Scientist: Which surface does this nanobody cover on its target, the FeoA domain-containing protein from Thermodesulforhabdus norvegica? Both chains are numbered sequentially, with no antibody numbering scheme.

Target: MLMKDDNPKCGLFYESRGGSTSGREEVIPLSETKPGDQVRLVRLDGGRLMCARLAHMGLYPGVQVTVVSGGRGAPVIVRKGHSTISIGRGMSRKILVQKLNPS

Starting nanobody: QVQLQESGGGLVQTGGSLRLSCKASGRTDGIVAMAWSRQAPGKQREFVASIYYHAGITYYSGSVKGRFTVSRDNAKETVYLQMNDLKPEDSAVYYCAALVIEREGGKLYLTTYWGRGTQVTVSS

Computed backbone of the complex, before any changes:
């Protein structure tokens, strides 16, 4: 899959030189995000079938989504482009994301 | 900590090929992706290619798509960048990077580690 990368926040890595770290961002499960969060998927901790289902819906590491709703035991709903995707709470606990919009 | 060592740079003629390697060492079990970036004199460092360890998903910048291929040797914690049909515009220092999930203070963080770079020079 090819994605246009014309936004510094859309890059996968922060710049630095000399082999040292220069940036650190908190990673949380998708289940712990809040409506309005812009996030990037970084790791899927589910089995092969779960990861295949997510990939079929366009959800795999590197993908950006906006959290539309979630919490209080409800499924997490995310928006990717013009599509919305409902992710059950069990699955959402196994999807690790980095936040792209600082709070 | 993760340490990254690039190798394989050098001088090559326009239209030629090079294969870069990046070996990761240290605490590598948290690596979720590895990537290549490059920086030419007087320019900002730019993204070249990346590979996510999960399912081997790859991403490429538009300037290298179709000419460069990123791949991983899962047994050796090494990623490669095969660069074909090289052009003078590809001349740069090429940096390897690793995106690593690390635990500190009961929380998870995403940390980027960079190598020291390897020079690629494409002569016309």
């Amino acid at each position: 899959m090819l994605m246009k990368d014309d936004n510094p926040k859309c890059g996968l890595f922060y710049e630095s030189r000399g082999g040292s770290t220069s940036g650190r961002e908190e990673v949380i499960p998708l289940s712990e995000t809040k409506p309005g969060d812009q996030v990037r998927l970084v790791r899927l901790d589910g089995g092969r079938l779960m990861c295949a289902r997510l990939a079929h819906m366009g959800l795999y590491p590197g993908v950006q989504v906006t959290v539309v709703s979630g919490g209080r035991g409800a499924p997490v709903i995310v928006r990717k482009g013009h599509s919305t995707i409902s992710i059950g709470r069990g699955m959402s606990r196994k999807i690790l994301v980095q936040k792209l919009n600082p709070s | 900590q993760v340490q990254l060592q690039e190798s394989g740079g050098g001088l090559v003629q326009t239209g030629g090929s090079l294969r870069l390697s990046c070996k990761a060492s240290g605490r590598t079990d948290g690596i979720v992706a590895m990537a290549w970036s490059r920086q030419a004199p007087g320019k900002q460092r730019e993204f070249v290619a990346s590979i996510y360890y999960h399912a081997g998903i790859t991403y490429y910048s538009g300037s290298v798509k179709g000419r460069f291929t990123v791949s991983r040797d899962n047994a050796k914690e090494t990623v490669y960048l095969q660069m074909n049909d090289l052009k003078p515009e590809d001349s740069a220092v090429y940096y390897c990077a690793a995106l690593v999930i690390e635990r500190e203070g009961g929380k998870l963080y995403l940390t980027t580690y960079w190598g020291r770079g390897t020079q690629v020079t494409v002569s016309s």

Colleague: It covers several strands and neighbouring loops. CDR3 runs along the target's R24 to V27, CDR2 lies against its Y60, P61 and G62, and several binder side chains gather around its F13. Every structure and binding effect here is inferred by computation rather than observed.

Scientist: Mutations are always in the binder, and the best design so far is the reference. Does L108→V, in CDR3, retain less affinity than the start?

Colleague: Yes, it is predicted to retain less. L108 rests against target V27, and their backbones share a hydrogen bond. The shorter valine may cover that spot less well, but the candidate has no reliable pose to check.

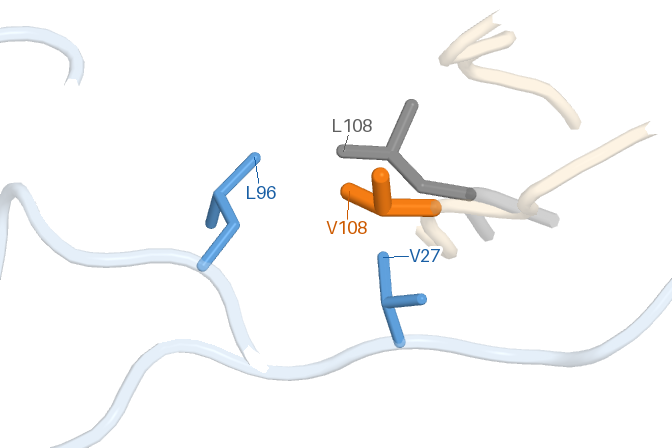
L108→V near target V27 and L96, with the old side chain gray, the new one orange and target residues blue. The close-ups each come from a single predicted structure, whose polar contacts are dashed; some don't hold up in repeat predictions, and the text doesn't count them.

Scientist: Would I57→Q/L108→F/Y109→P outcompete the reference?

Colleague: No, it is expected to lose badly. In the reference, I57 touches target Y60, L108 meets V27, and Y109 lies across R24 and E26. Proline removes a ring and constrains the backbone, but without a dependable pose I can't apportion blame.

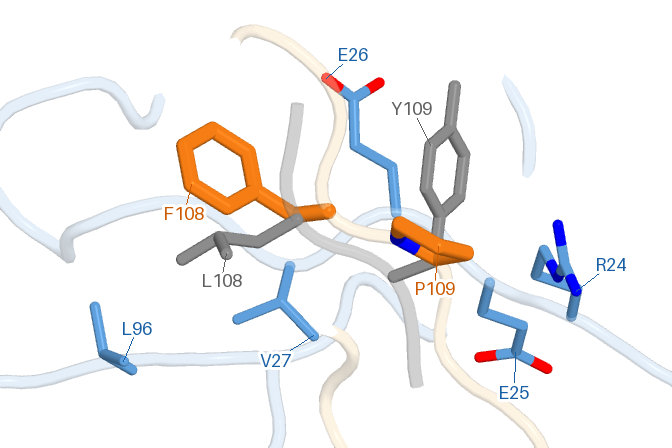
L108→F/Y109→P overlaid on the reference pose, near target R24 to V27 and L96.

Scientist: Give me a call on A33→G in CDR1: keep, cut or indifferent?

Colleague: Indifferent; predicted binding is flat. Alanine grazes target F13, while glycine grazes L12 in a shifted pose. Gains, including a salt bridge from binder E102 to target R24, may offset lost packing on target P61 and Q98. The reference stands.

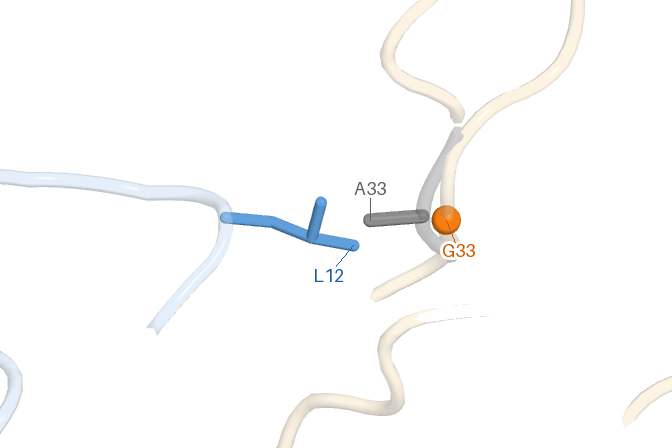
A33→G near target L12, with the old binder overlaid on the new pose.

Scientist: Hypothetically, would L108→P make binding worse or better?

Colleague: Worse, by prediction, with no trustworthy pose. Proline lacks an amide hydrogen and suits strand pairing poorly, so it may disturb the backbone bond leucine makes with target V27.

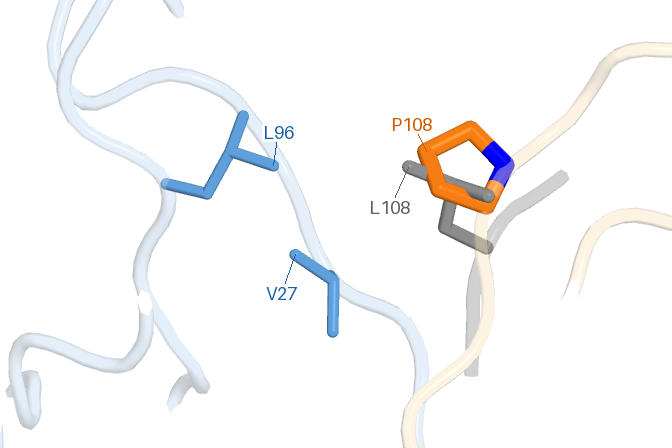
L108→P near target V27 and L96.

Scientist: Does A97→W/Y109→D/L110→T give up affinity?

Colleague: Yes, the computed loss is large. A97 sits against target F13, where tryptophan might not fit. Aspartate at 109 would put negative charge near target E26, and threonine offers less nonpolar surface than L110 presents to V27 and Q98. With no clear pose, these remain guesses.

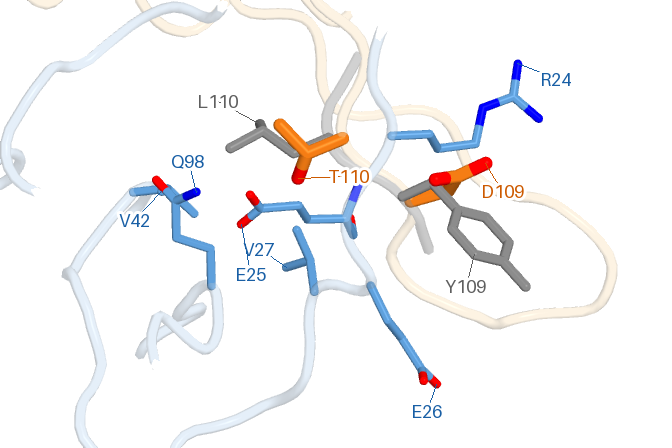
Y109→D/L110→T overlaid on the reference pose, near target R24 to V27, V42 and Q98.

Scientist: Could Y52→G/I57→N/Y113→E beat the reference?

Colleague: No, it is predicted to fall far behind, and its placement is uncertain. Y52 covers target P61 and G62, and I57 covers Y60, while Y113 has no lasting contact. Stripping nonpolar surface from CDR2 is a plausible cause, though nothing isolates it.

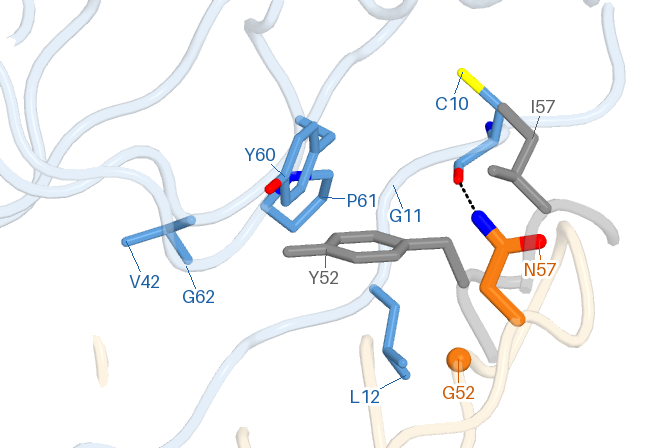
Y52→G/I57→N near target L12, V42 and Y60 to G62.

Scientist: Your call on G30→N/H54→I/I57→V?

Colleague: Indifferent; modelled binding hardly moves. N30 brushes target R43, and valine at 57 still meets Y60. Isoleucine at 54 gives up histidine's packing on target L44 and C51, suggesting that this packing is dispensable or compensated. Nothing carries forward.

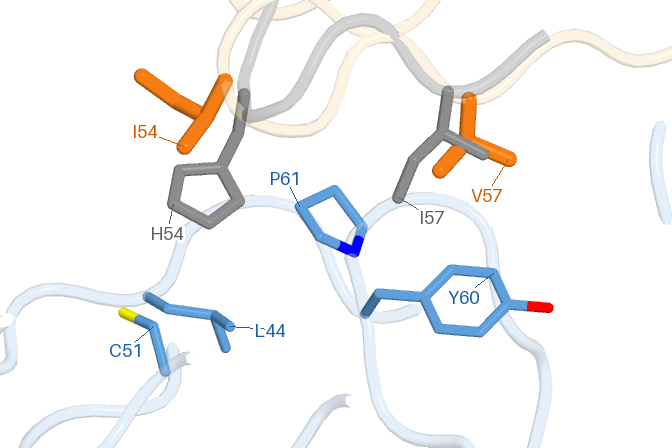
H54→I/I57→V near target L44, C51, Y60 and P61.

Scientist: Would A33→S/G56→D/L99→D hurt or help?

Colleague: Neither, in the prediction. Position 99 in CDR3 trades packing on target F13 for contact with Y14 and a salt bridge to R17. The pose shifts, taking binder A35 and A97 off F13 too. S33 only skims target Y14, and D56 finds no steady partner. It looks like an even exchange, so the reference stays.

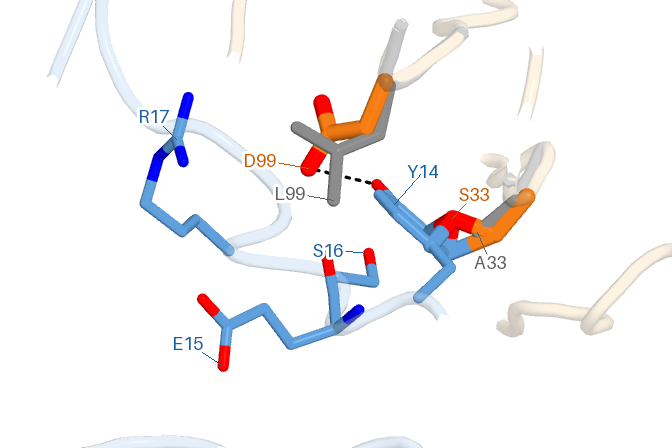
A33→S/L99→D near target Y14 to R17, with the old binder overlaid on the new pose.

Scientist: Is there less affinity with T112→Y?

Colleague: No, predicted affinity is about the same. This CDR3 threonine lightly touches target F13 and G23. Tyrosine packs against target L12, as binder L99 now does, but the added contact brings no evident benefit and isn't kept.

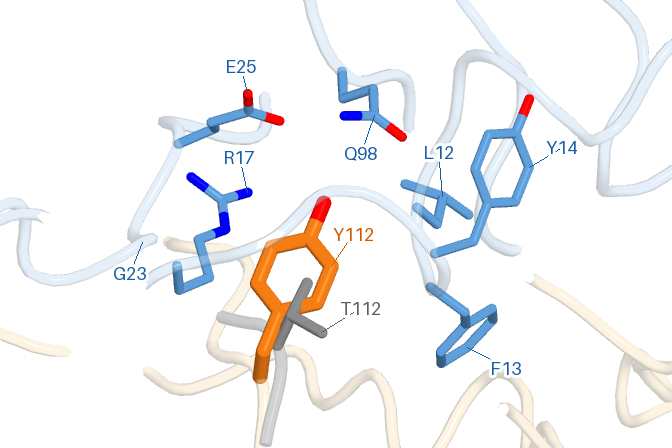
T112→Y near target L12, F13 and G23.

Scientist: Would I101→F/L108→E/Y113→H win out over the reference?

Colleague: No, it is expected to lose heavily, and no convincing pose emerges. I101 leans on target R43, where phenylalanine may be too bulky, and glutamate replaces leucine with a charge beside nonpolar V27. Either could matter, as could the change at 113, although that residue makes no steady contact.

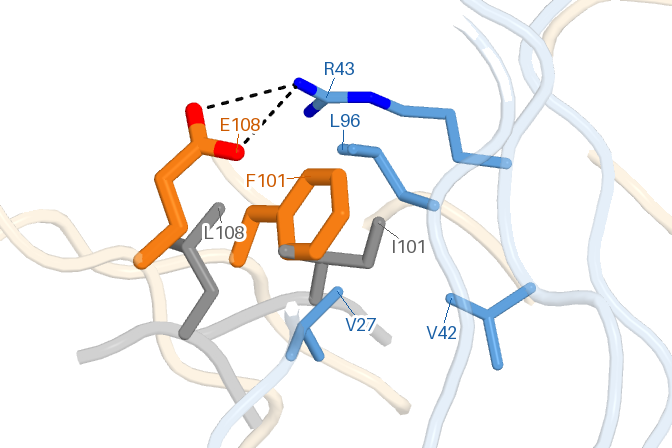
I101→F/L108→E near target V27, V42, R43 and L96.

Scientist: Keep or cut Y52→W?

Colleague: Keep; predicted binding improves. Tryptophan preserves tyrosine's contacts with target P61 and G62 and also reaches R40 and V42, so the larger ring probably fills this patch better. Binder T112 gains a backbone hydrogen bond with target G23, and binder Y59 and W114 gain packing on Y60 and S20, though L110 leaves V27. This becomes the reference.

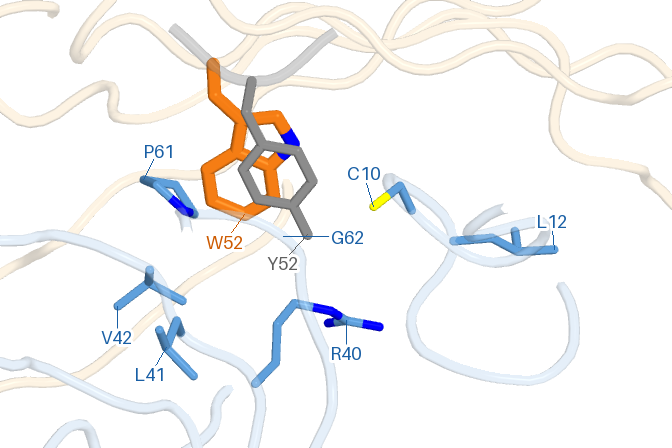
Y52→W near target R40, V42, P61 and G62.

Scientist: What would S50→Y/W52→Y/T112→S do to binding?

Colleague: Worsen it, as modelled. The pose moves, and Y50 gains packing on target F13, but tyrosine at 52 holds only P61 and serine at 112 loses the backbone bond to G23. That fits the earlier advantage of tryptophan, although the other mutations may contribute.

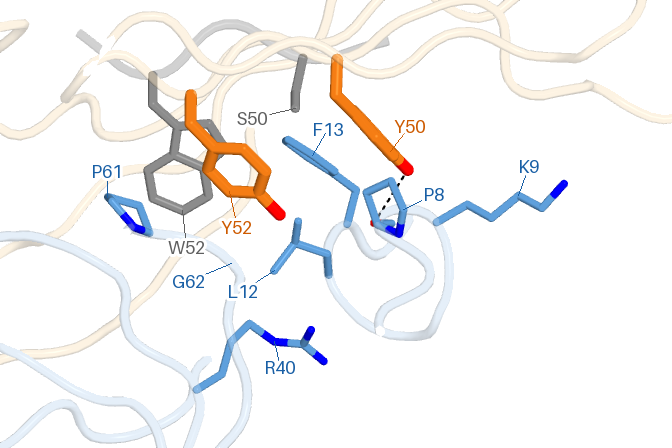
S50→Y/W52→Y near target L12, F13, R40, P61 and G62.

Scientist: Does L108→G hold the target less tightly?

Colleague: Yes, it is predicted to. Glycine keeps the backbone bond to target V27 but has no side chain to pack there. As the pose shifts, binder I101 leaves target R43 for V27, and binder T112 loses its bond to G23. The leucine side chain apparently helps position the loop.

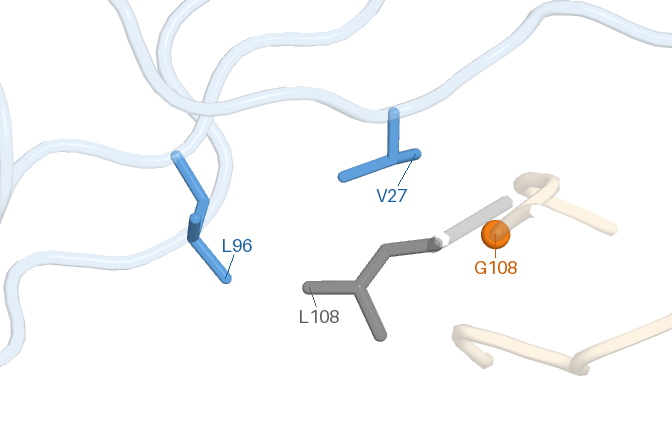
L108→G near target V27 and L96.

Scientist: Would L99→V/K107→T/T112→V outcompete the reference?

Colleague: No, the prediction puts it far behind, without a credible pose. L99 and T112 both contact target F13, and K107 just reaches E26. Valine could preserve T112's backbone bond in principle, so the original contacts don't explain the size of the loss.

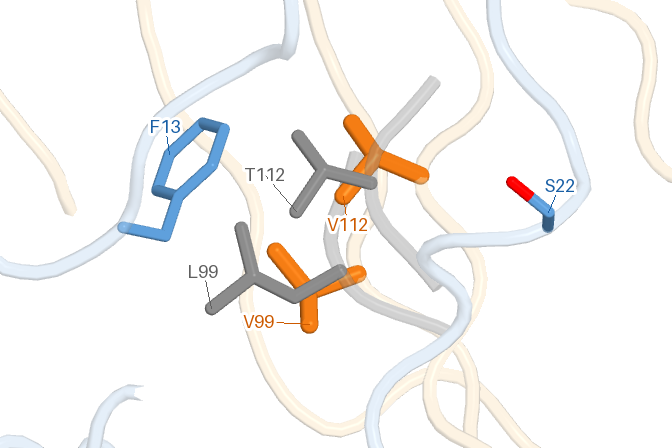
L99→V/T112→V near target F13 and S22.

Scientist: And your call on L108→V with W52 in place?

Colleague: Cut; computed binding worsens. Valine keeps both the backbone bond and the packing with target V27. Binder Q39 and R45 gain contacts around target R17, while binder W114 leaves S20. Those changes don't clearly explain the result, but leucine is preferred in both backgrounds.

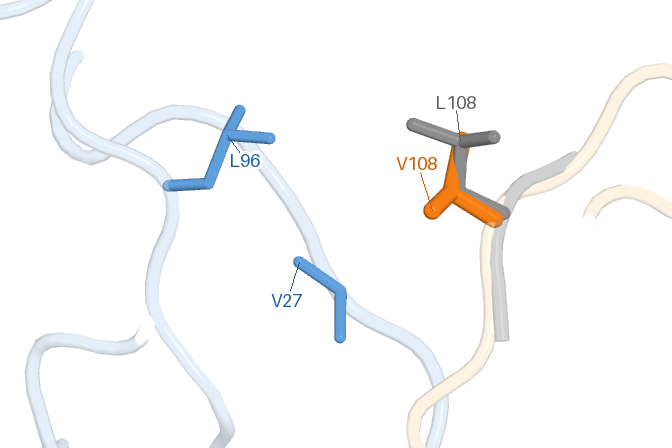
L108→V near target V27 and L96.

Scientist: Would I101→V/L110→F/Y113→H be worse or better?

Colleague: Much worse, by prediction. Valine shortens the side chain lying on target R43. L110 pairs its backbone with target E25 and touches Q98, and phenylalanine might crowd that arrangement. The pose is too uncertain to single out any mutation.

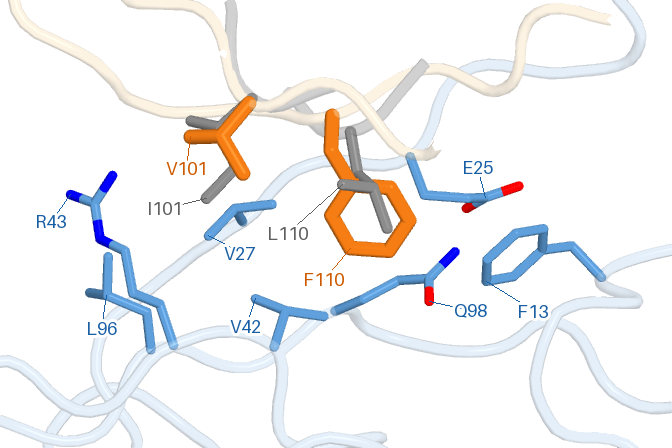
I101→V/L110→F overlaid on the reference pose, near target E25, V27, R43 and Q98.

Scientist: Does Y59→R/L108→E/Y113→N retain less affinity?

Colleague: Yes, far less is predicted, with no settled pose. Y59 in CDR2 lies along target Y60 to G62 and hydrogen-bonds to the P61 backbone, a fit that flexible arginine may not reproduce. Glutamate beside target V27 is another suspect.

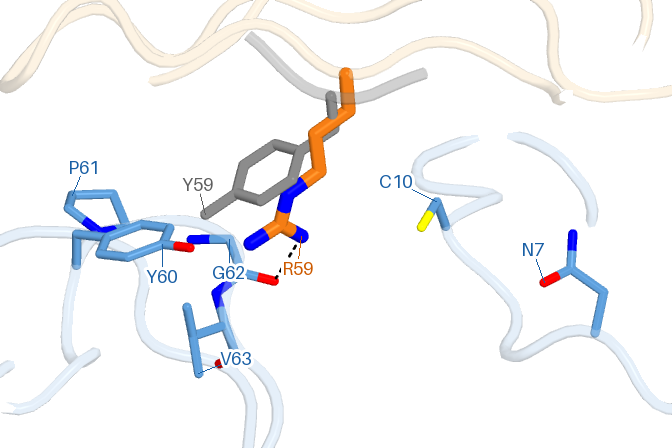
Y59→R near target Y60, P61 and G62.

Scientist: How would S50→N/Y59→L/L108→W fare in competition?

Colleague: It is expected to lose. In a shifted pose, W108 keeps leucine's contacts with target V27, and N50 grazes F13. Leucine at 59 loses tyrosine's packing and its hydrogen bond to target P61. That is the most visible cost, though not a proven cause.

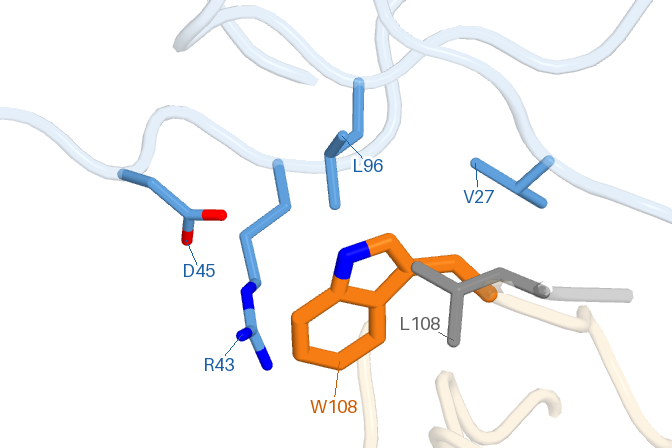
L108→W near target V27, R43 and L96.

Scientist: What's the call on G30→N/H54→Q/L99→G?

Colleague: Keep; predicted binding improves greatly. H54 only skims target L44, C51 and P61 in the reference, whereas glutamine packs on L44 and P61 and hydrogen-bonds to the L44 backbone. Glycine at 99 mostly releases target F13, while binder A33 gains packing there and binder W114 reaches E15. N30 brushes target R43, as it did in a neutral candidate. Glutamine's bond is an attractive explanation, but the credit belongs to the set, which becomes the reference.

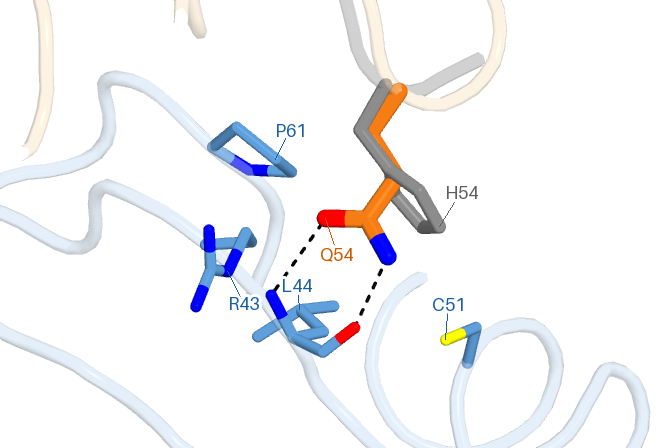
H54→Q near target R43, L44, C51 and P61.

Scientist: Which design is best overall?

Colleague: That one, carrying G30→N/Y52→W/H54→Q/L99→G. It is predicted to bind far better than the start, with moderate confidence in its interface.

Final nanobody: QVQLQESGGGLVQTGGSLRLSCKASGRTDNIVAMAWSRQAPGKQREFVASIWYQAGITYYSGSVKGRFTVSRDNAKETVYLQMNDLKPEDSAVYYCAAGVIEREGGKLYLTTYWGRGTQVTVSS

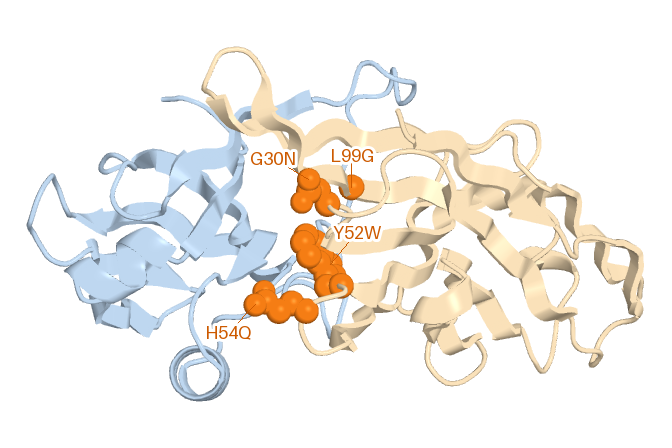
The final complex, with the target pale blue, the binder pale orange and side chains that differ from the start as orange spheres.

Scientist: So what does this target want from a binder?

Colleague: The predictions favor a CDR3 whose backbone at 108, 110 and 112 pairs with target V27, E25 and G23. Leucine at 108 does better than valine, glycine or proline. The best design also keeps Y109 and L110 along that strand, I101 against target R43, and acidic E102 and E104 beside target R24.

In CDR2, they favor tryptophan at 52 to span target R40, V42, P61 and G62, tyrosine at 59 to bond with the P61 backbone, and a nonpolar residue at 57 against Y60. Less certainly, they favor glutamine at 54 to reach the L44 backbone, and small residues at 33, 35, 97 and 99 around target F13.

They argue against shrinking the CDR2 aromatics and against putting proline or negative charge at 108 or 109, though much of that evidence comes from combined mutations.